Engineer: How does a nanobody grip a surface where acidic side chains surround small hydrophobic patches and a proline-bearing loop? That is the problem at this site on Ssl1464 protein, from unclassified Synechocystis.

The target sequence is: MPEVTFDIVWPDGSEDQFYSPSTVVNQYFQSGQTYELADFVQRSQKSLTLASERVRQVYGRPCSMAIAQLKKIETKAECFSHNPDPKVTIQNIDHD

The starting nanobody is: EVQLVESGGGLVQAGGSLRLSCVASGITSNLDMMAWYRQPPGNERDWVATIFFRGTRYADSVKGRFTVSRDNAKNTLYLQMNSLEPEDTATYYCWDFFNKIWGQGTLVTVSS

The predicted pose of the binder on its target:
């Protein structure tokens, strides 16, 4: 089960929700904060890669869910790559 | 200080090819999200292509003809332009999404 979910608003106003198997993503994002698209993707790469690595250290293999979330983020973010100044807002981060 | 310098533009016949370079200098080593734009004479700057971490995206008008790539060892972004058409005539700029800077541009003129 995911440890953290985070709700975001893409540059076009559409909403998405992503999952991390680790609370480490809380070190990279803040609720209510707006990020440049490039910065958001880089933070997603760092946090979800660390989350996957924590799963690997415990269970002997990377977390496929974290890798899938990162690919979903990257694929969707590419849709805004024609915009020179796209921004992403973290609406909510939900964890225990 | 971060600077982007484009080169490789020039005059070329329709159907020809050119390879543009964008050399990044200064403290940036992050070519993970960079784009090419072009400004046709008398027009607004139009998006051409983006290199995006692990993927690439292209404007419909150049898809199949242009290829963006990078060489991180040389801090250089490339745009290979094939099957050039007169409507590709423009000043081509590279854009750095992290540093929010444009290069100075390189002119491409495609004659029929």
């Amino acid at each position: 089960m995911p440890e953290v979910t985070f709700d975001i608003v893409w540059p076009d106003g559409s909403e998405d929700q992503f999952y991390s198997p680790s609370t480490v993503v809380n070190q990279y994002f803040q609720s209510g904060q707006t990020y440049e698209l490039a910065d958001f993707v880089q933070r997603s790469q760092k946090s979800l890669t660390l989350a996957s690595e924590r799963v690997r250290q415990v269970y002997g293999r990377p977390c496929s869910m974290a890798i899938a979330q990162l690919k979903k983020i990257e694929t969707k973010a590419e849709c805004f790559s024609h915009n020179p100044d796209p921004k992403v807002t973290i609406q909510n981060i939900d964890h225990d | 200080e971060v600077q982007l310098v484009e080169s490789g533009g020039g005059l070329v016949q329709a159907g020809g090819s050119l390879r543009l370079s964008c050399v990044a200098s200064g403290i940036t080593s992050n070519l993970d999200m960079m784009a090419w734009y072009r400004q046709p004479p008398g027009n607004e700057r139009d998006w051409v292509a983006t290199i995006f971490f692990r993927g690439t995206r292209y404007a419909d008008s150049v898809k199949g003809r242009f290829t963006v790539s990078r060489d991180n060892a040389k801090n250089t972004l490339y745009l290979q332009m094939n099957s050039l058409e007169p409507e590709d005539t423009a000043t081509y700029y590279c854009w750095d999404f992290f540093n929010k800077i444009w290069g100075q541009g390189t002119l491409v003129t495609v004659s029929s």

Analyst: All structures and binding effects here are model predictions, and experiments might show something different. Numbering runs sequentially along each chain, without an antibody scheme. Each mutant is compared with the baseline, the best design so far.

Engineer: What does R57→K do in the binder's CDR2?

Analyst: Predicted binding is reduced. R57 lies against target E78 and hydrogen-bonds to its backbone. Lysine keeps the contact but loses the bond, and binder M33 loses target S81. Positive charge alone seems insufficient here.

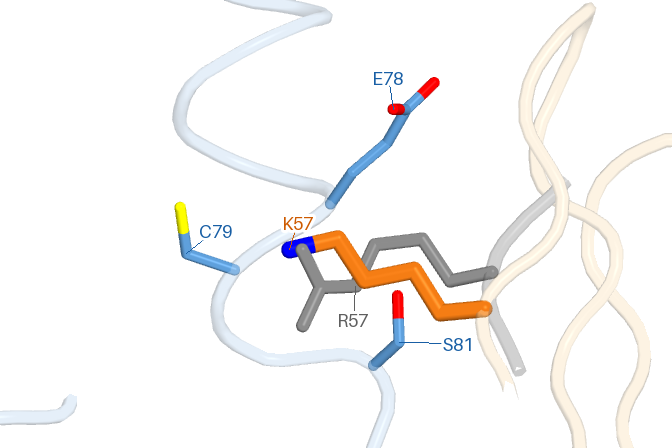
R57→K near target E78, C79 and S81, with the old side chain gray, the new one orange and target residues blue. The close-ups each come from a single predicted structure, whose polar contacts are dashed; the discussion ignores those that don't recur across predictions.

Engineer: What about F52→Q, F53→P and R57→L together in CDR2?

Analyst: Predicted binding is sharply reduced, and the mutant cannot be placed reliably. In the baseline, F52 covers target V41, E74, A77 and E78, while F53 meets V41 and Q45. Removing both rings and the arginine probably strips away much of this loop's grip, though no single replacement can be blamed.

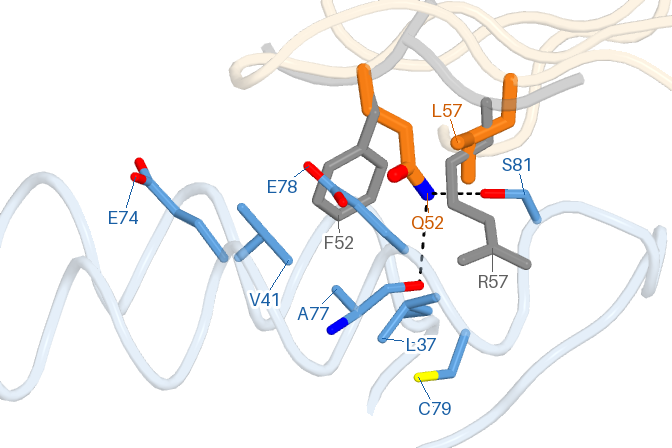
F52→Q and R57→L near target V41, E74, A77 and E78.

Engineer: And M33→F in CDR1?

Analyst: It is predicted to strengthen binding and enters the baseline. Phenylalanine touches the same target residues as methionine: L37, A38 and S81. A broad, rigid ring may fill this largely nonpolar patch better than a flexible chain.

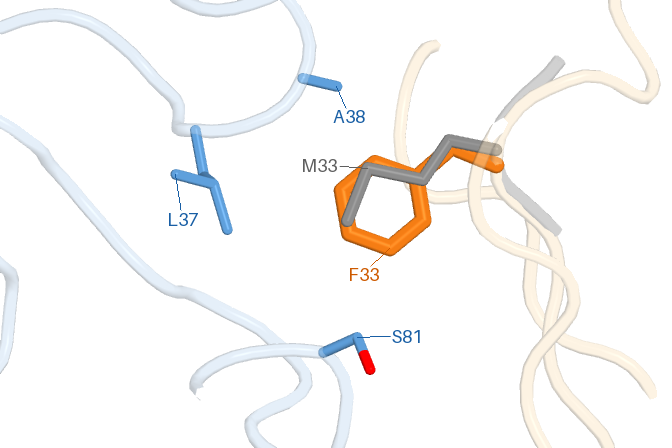
M33→F beside target L37, A38 and S81.

Engineer: How does F52→Y fare?

Analyst: It is predicted to weaken binding. Tyrosine gains a hydrogen bond to the backbone of target E74, and binder R57 gains one to the backbone of C79, but the ring loses V41. That hydrophobic contact may be worth more than the new bonds.

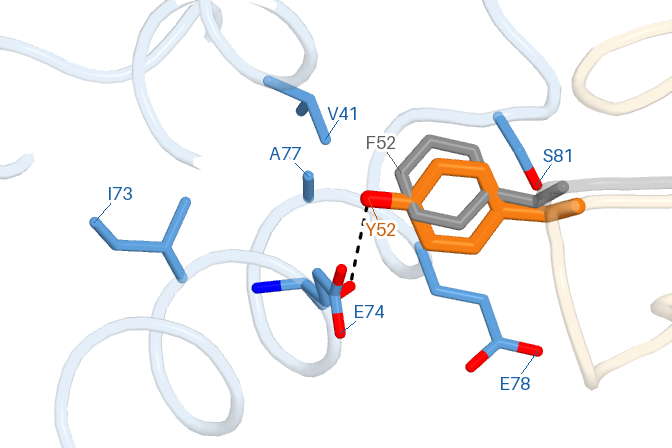
F52→Y among target V41, E74, A77 and E78.

Engineer: What happens with R57→H?

Analyst: Predicted binding is reduced. Arginine rests against target E78, whereas histidine hydrogen-bonds to it and also touches S81. However, binder F33 trades L37 and S81 for V41, and F52 trades E74 for L37. The shifted rings may fit less well.

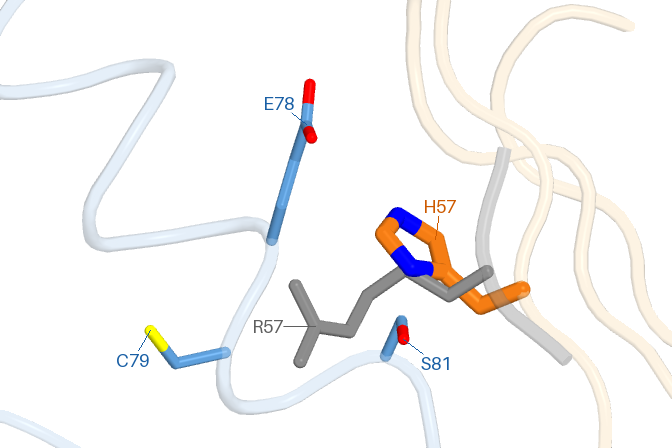
R57→H near target E78, C79 and S81.

Engineer: Suppose F53→W and G55→S in CDR2 accompany F97→Y in CDR3.

Analyst: The combination is predicted to be very harmful. W53 keeps target Q45 but gives up V41 and bonds to E74. S55 bonds to E78, which glycine only grazes. Y97 keeps P84 and P86, loses N83 and bonds to the S81 backbone. Binder F33 and F52 also shift, so the added hydrogen bonds may come at the expense of packing. The culprit is not isolated.

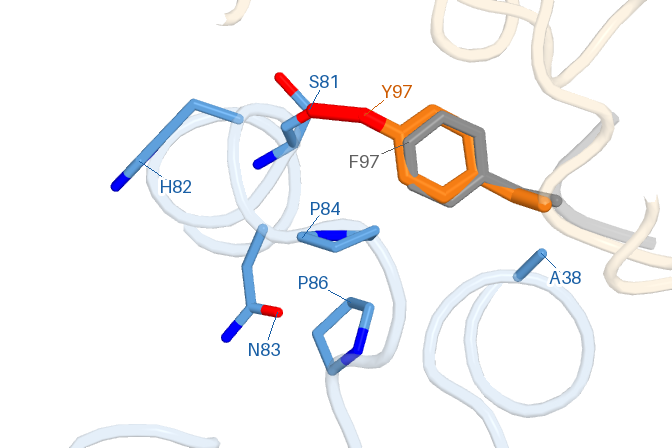
F97→Y near target S81, N83, P84 and P86.

Engineer: What does R54→G do in CDR2?

Analyst: Predicted binding is improved, and G54 is carried forward. Arginine forms a salt bridge with target E74, while glycine has no lasting contact, so the contacts do not explain the gain. Glycine might let the loop settle more comfortably.

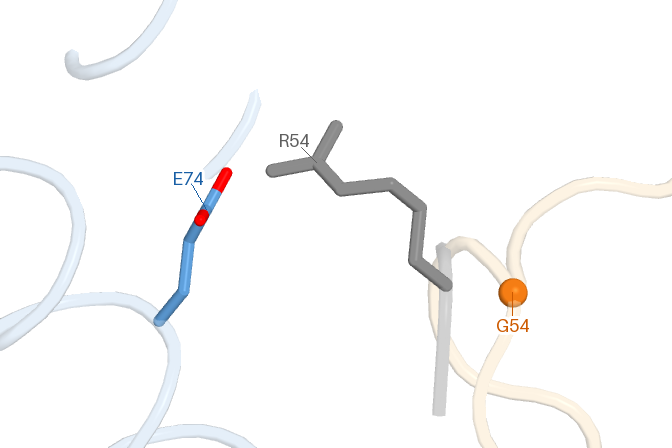
R54→G with target E74.

Engineer: And G55→S by itself?

Analyst: Predicted binding is essentially unchanged, so the baseline keeps glycine. Serine turns a glancing contact with target E78 into a hydrogen bond, which perhaps only replaces bonds both groups would make with water.

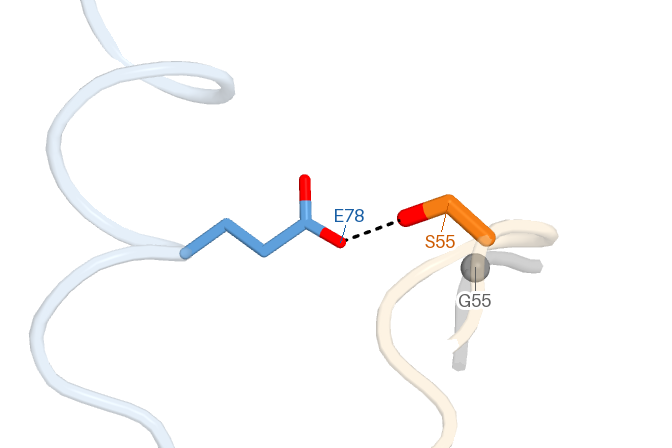
G55→S beside target E78.

Engineer: What about W95→V at the base of CDR3?

Analyst: It is predicted to weaken binding severely, leaving no dependable bound arrangement. Tryptophan lies against target P84 and hydrogen-bonds to its backbone. Aromatic faces suit proline rings, and valine offers neither that surface nor a side-chain donor.

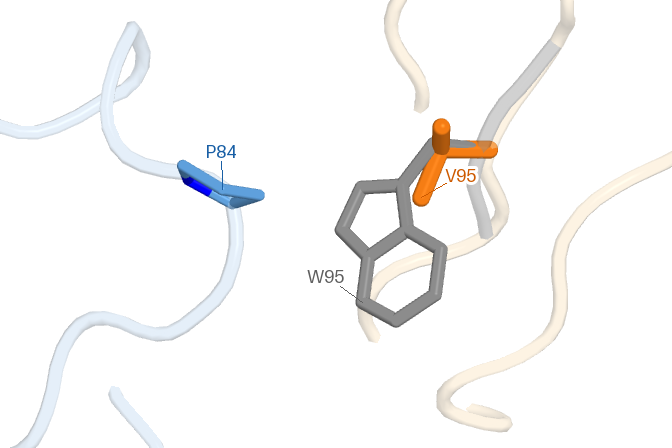
W95→V near target P84, with the mutant laid onto the earlier design's pose.

Engineer: How does D32→S in CDR1 fare with F53→W and G55→S?

Analyst: Together they are predicted to be helpful, and all three join the baseline. Binder position 32 has no steady contact before or after. W53 keeps target V41 and Q45, and S55 bonds to E78. A larger ring may cover more surface, and removing aspartate may ease repulsion from an acidic target, but neither effect is isolated. The same CDR2 pair appears in the mutant containing Y97, which casts suspicion on that tyrosine, although the backgrounds differ.

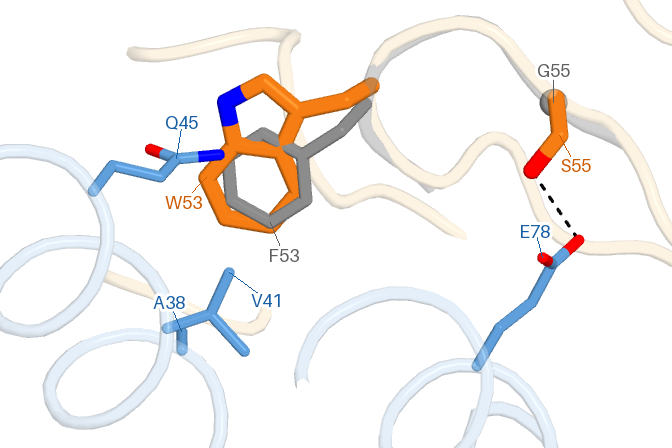
F53→W and G55→S near target A38, V41, Q45 and E78.

Engineer: What if G54→R restores the arginine?

Analyst: It is predicted to be harmless, with no real gain, so G54 stays. Neither residue holds a target contact, and the E74 salt bridge does not return. Glycine's earlier advantage therefore seems to depend on the surrounding residues.

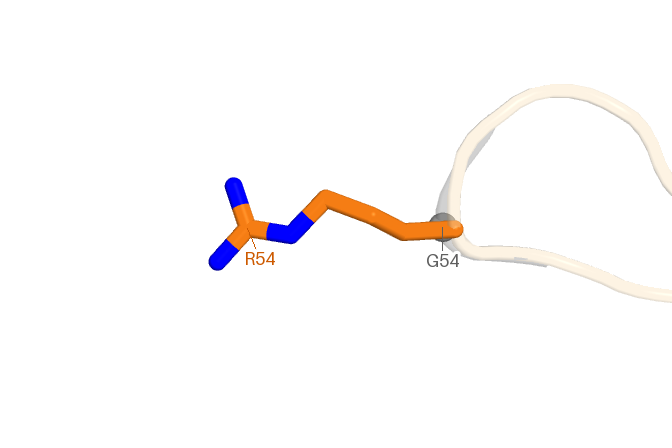
G54→R, with no target residue close enough to be drawn.

Engineer: What about W53→F with F98→N and K100→R in CDR3?

Analyst: Predicted binding is greatly reduced, and the binder's placement becomes uncertain. In the baseline, W53 meets target V41 and Q45, and F98 covers A38 and Q42. K100 forms salt bridges with E36 and D85, close to the like-charged K87. Phenylalanine at 53 works in earlier designs, so losing the F98 ring or reshaping the charge at 100 is more suspect.

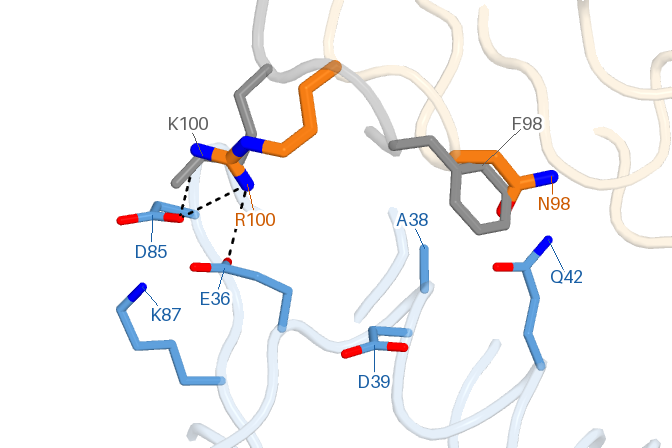
K100→R and F98→N near target E36, A38, Q42, D85 and K87.

Engineer: And S55→Y, R57→N and F98→Y together?

Analyst: They are predicted to weaken binding substantially. Y55 exchanges serine's bond to target E78 for one to K71 and lies against K71, E74 and E78. N57 bonds to E78 but loses arginine's hold on its backbone. Y98 still covers A38 and Q42. These contacts neither explain the loss well nor single out a replacement.

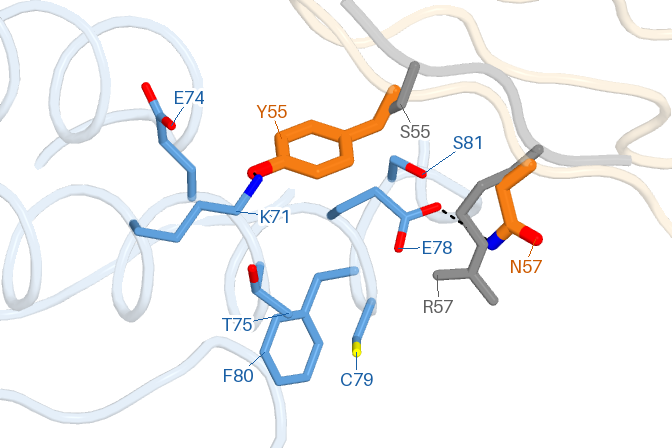
S55→Y and R57→N near target K71, E74 and E78.

Engineer: What does F52→L do?

Analyst: It is predicted to be very harmful. Leucine keeps target A77 and E78 but loses V41 and E74, and binder F33 loses S81. Being hydrophobic is apparently not enough: the ring's reach seems necessary to span the two target helices.

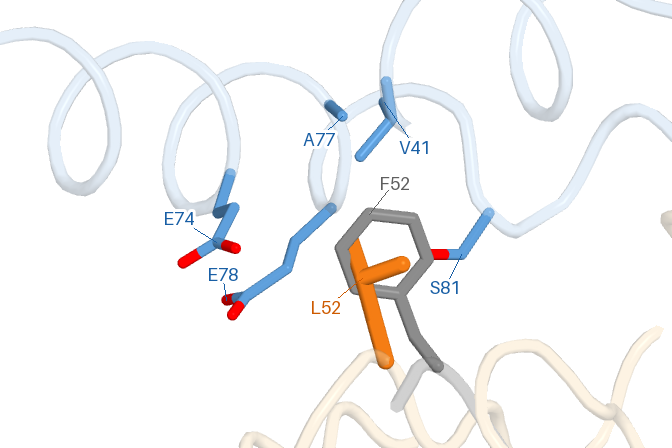
F52→L among target V41, E74, A77 and E78.

Engineer: And N30→G in CDR1?

Analyst: Predicted binding is about the same, and the baseline retains N30. Asparagine only brushes target Q42, and glycine makes no steady contact, so there seems little to lose at this edge.

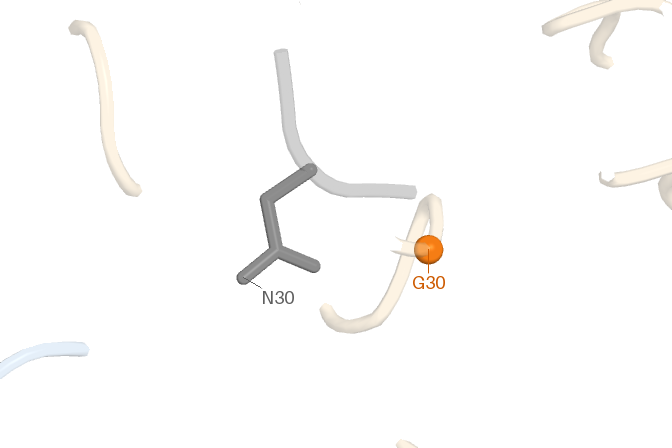
N30→G, with the old binder laid onto the new pose and no target residue close enough to be drawn.

Engineer: How does F52→Y fare on the present baseline?

Analyst: Predicted binding is again reduced. Tyrosine once more bonds to the backbone of target E74 and loses V41, while binder R57 gains a bond to S81. Both tyrosine and leucine give up V41, which suggests that this contact matters.

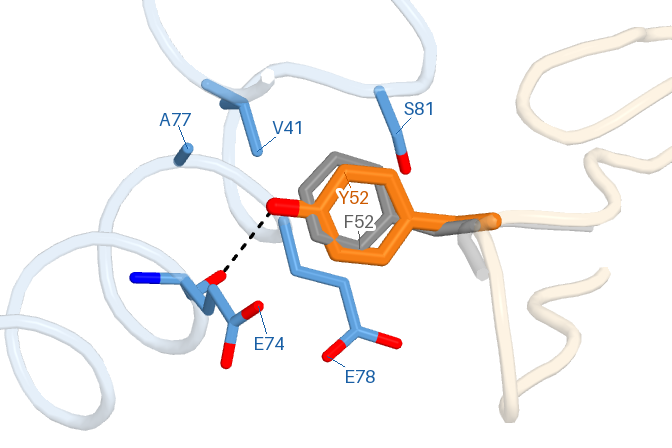
F52→Y near target V41, E74, A77, E78 and S81.

Engineer: What happens with F33→V, S55→R and W95→Y?

Analyst: Predicted binding is strongly reduced. V33 loses target L37 and S81 and scarcely reaches A38. R55 replaces serine's bond with salt bridges to E74 and E78, plus hydrogen bonds to T75 and the E74 backbone. Y95 preserves both the packing and the backbone bond at P84. A gap at binder position 33 is a plausible cause, though unproven, and the new charge pairs do not rescue the mutant.

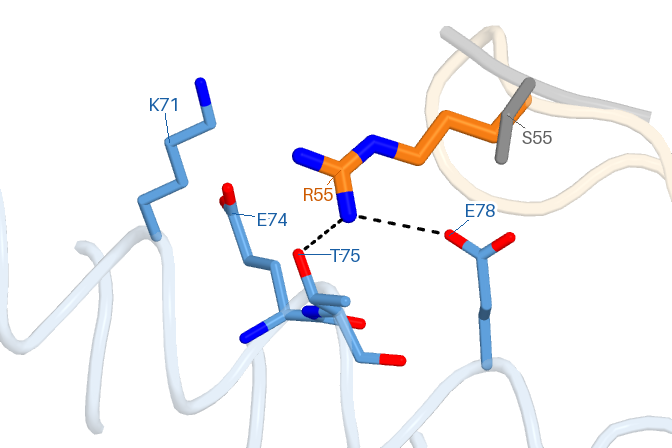
S55→R near target K71, E74, T75 and E78.

Engineer: What about F98→Y alone?

Analyst: It is predicted to weaken binding greatly. Tyrosine keeps target A38 and Q42 and adds a hydrogen bond to Q42, so the contacts give no clear reason. The hydroxyl may be costly to remove from water. This replacement could account for the loss in the earlier mutant containing Y98.

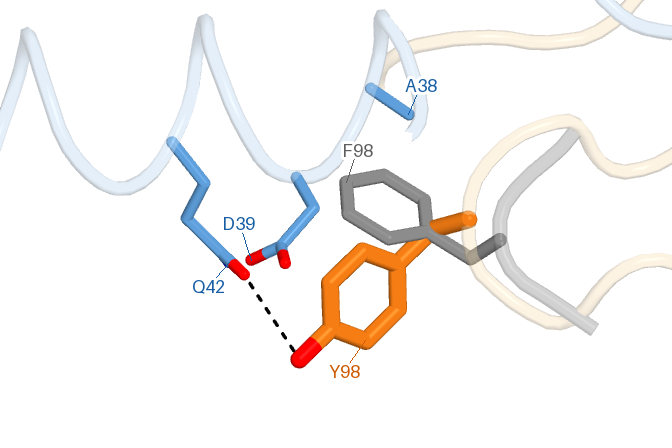
F98→Y beside target A38, D39 and Q42.

Engineer: And F97→I?

Analyst: Predicted binding is drastically reduced, with no trustworthy position for the binder. F97 rests against target P84 and P86, and a branched aliphatic chain probably cannot match a flat ring against those prolines.

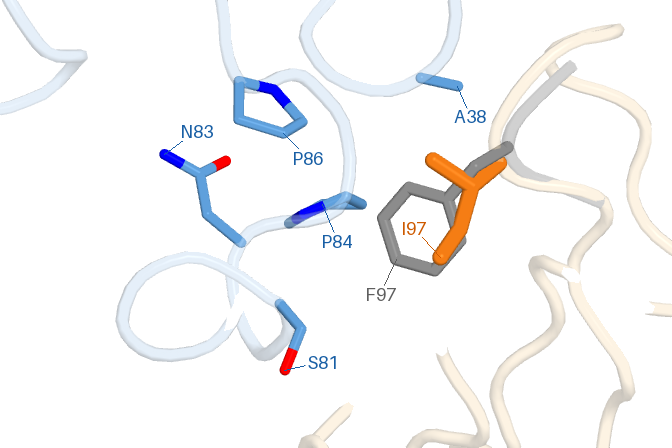
F97→I near target N83, P84 and P86, with the mutant laid onto the earlier design's pose.

Engineer: Which design is best overall?

Analyst: The baseline carrying D32→S, M33→F, F53→W, R54→G and G55→S. Its predicted binding is greatly improved over the start, and its interface is modelled with confidence.

Its sequence is: EVQLVESGGGLVQAGGSLRLSCVASGITSNLSFMAWYRQPPGNERDWVATIFWGSTRYADSVKGRFTVSRDNAKNTLYLQMNSLEPEDTATYYCWDFFNKIWGQGTLVTVSS

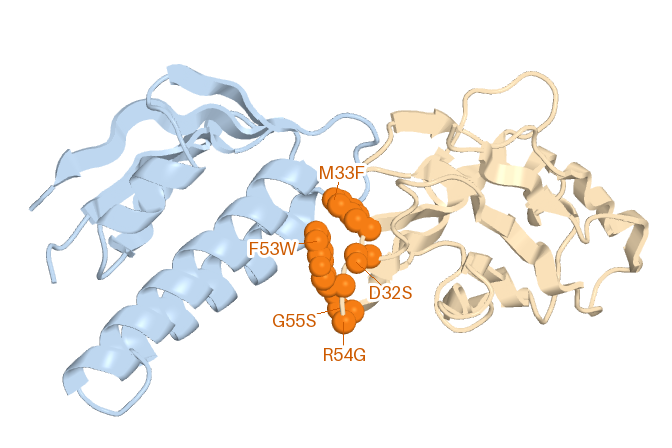
The whole final complex, with the target pale blue, the binder pale orange and side chains that differ from the start as orange spheres.

Engineer: What does this target want from a binder?

Analyst: The predictions favor aromatic coverage, despite the acidic surface. On the helices, they favor binder F33 against target L37 and A38, F52 reaching from V41 to A77, a ring at 53 over V41 and Q45, and F98 against A38 and Q42. On the proline loop, they favor W95 at P84 and F97 across P84 and P86.

Framework residues Y37, W47 and W102 support that loop, and T50 bonds to the target's S81 backbone, though none is varied here. Arginine is preferred to lysine or histidine at binder position 57, beside target E78, while K100 pairs with E36 and D85. Position 30 tolerates glycine, 54 takes glycine or, in the final background, arginine, and 55 accepts glycine or serine.

The predictions argue against aliphatic side chains at 52, 95 and 97, and against tyrosine at 52 and 98. They also give no reason to trade ring packing for an extra hydrogen bond or salt bridge.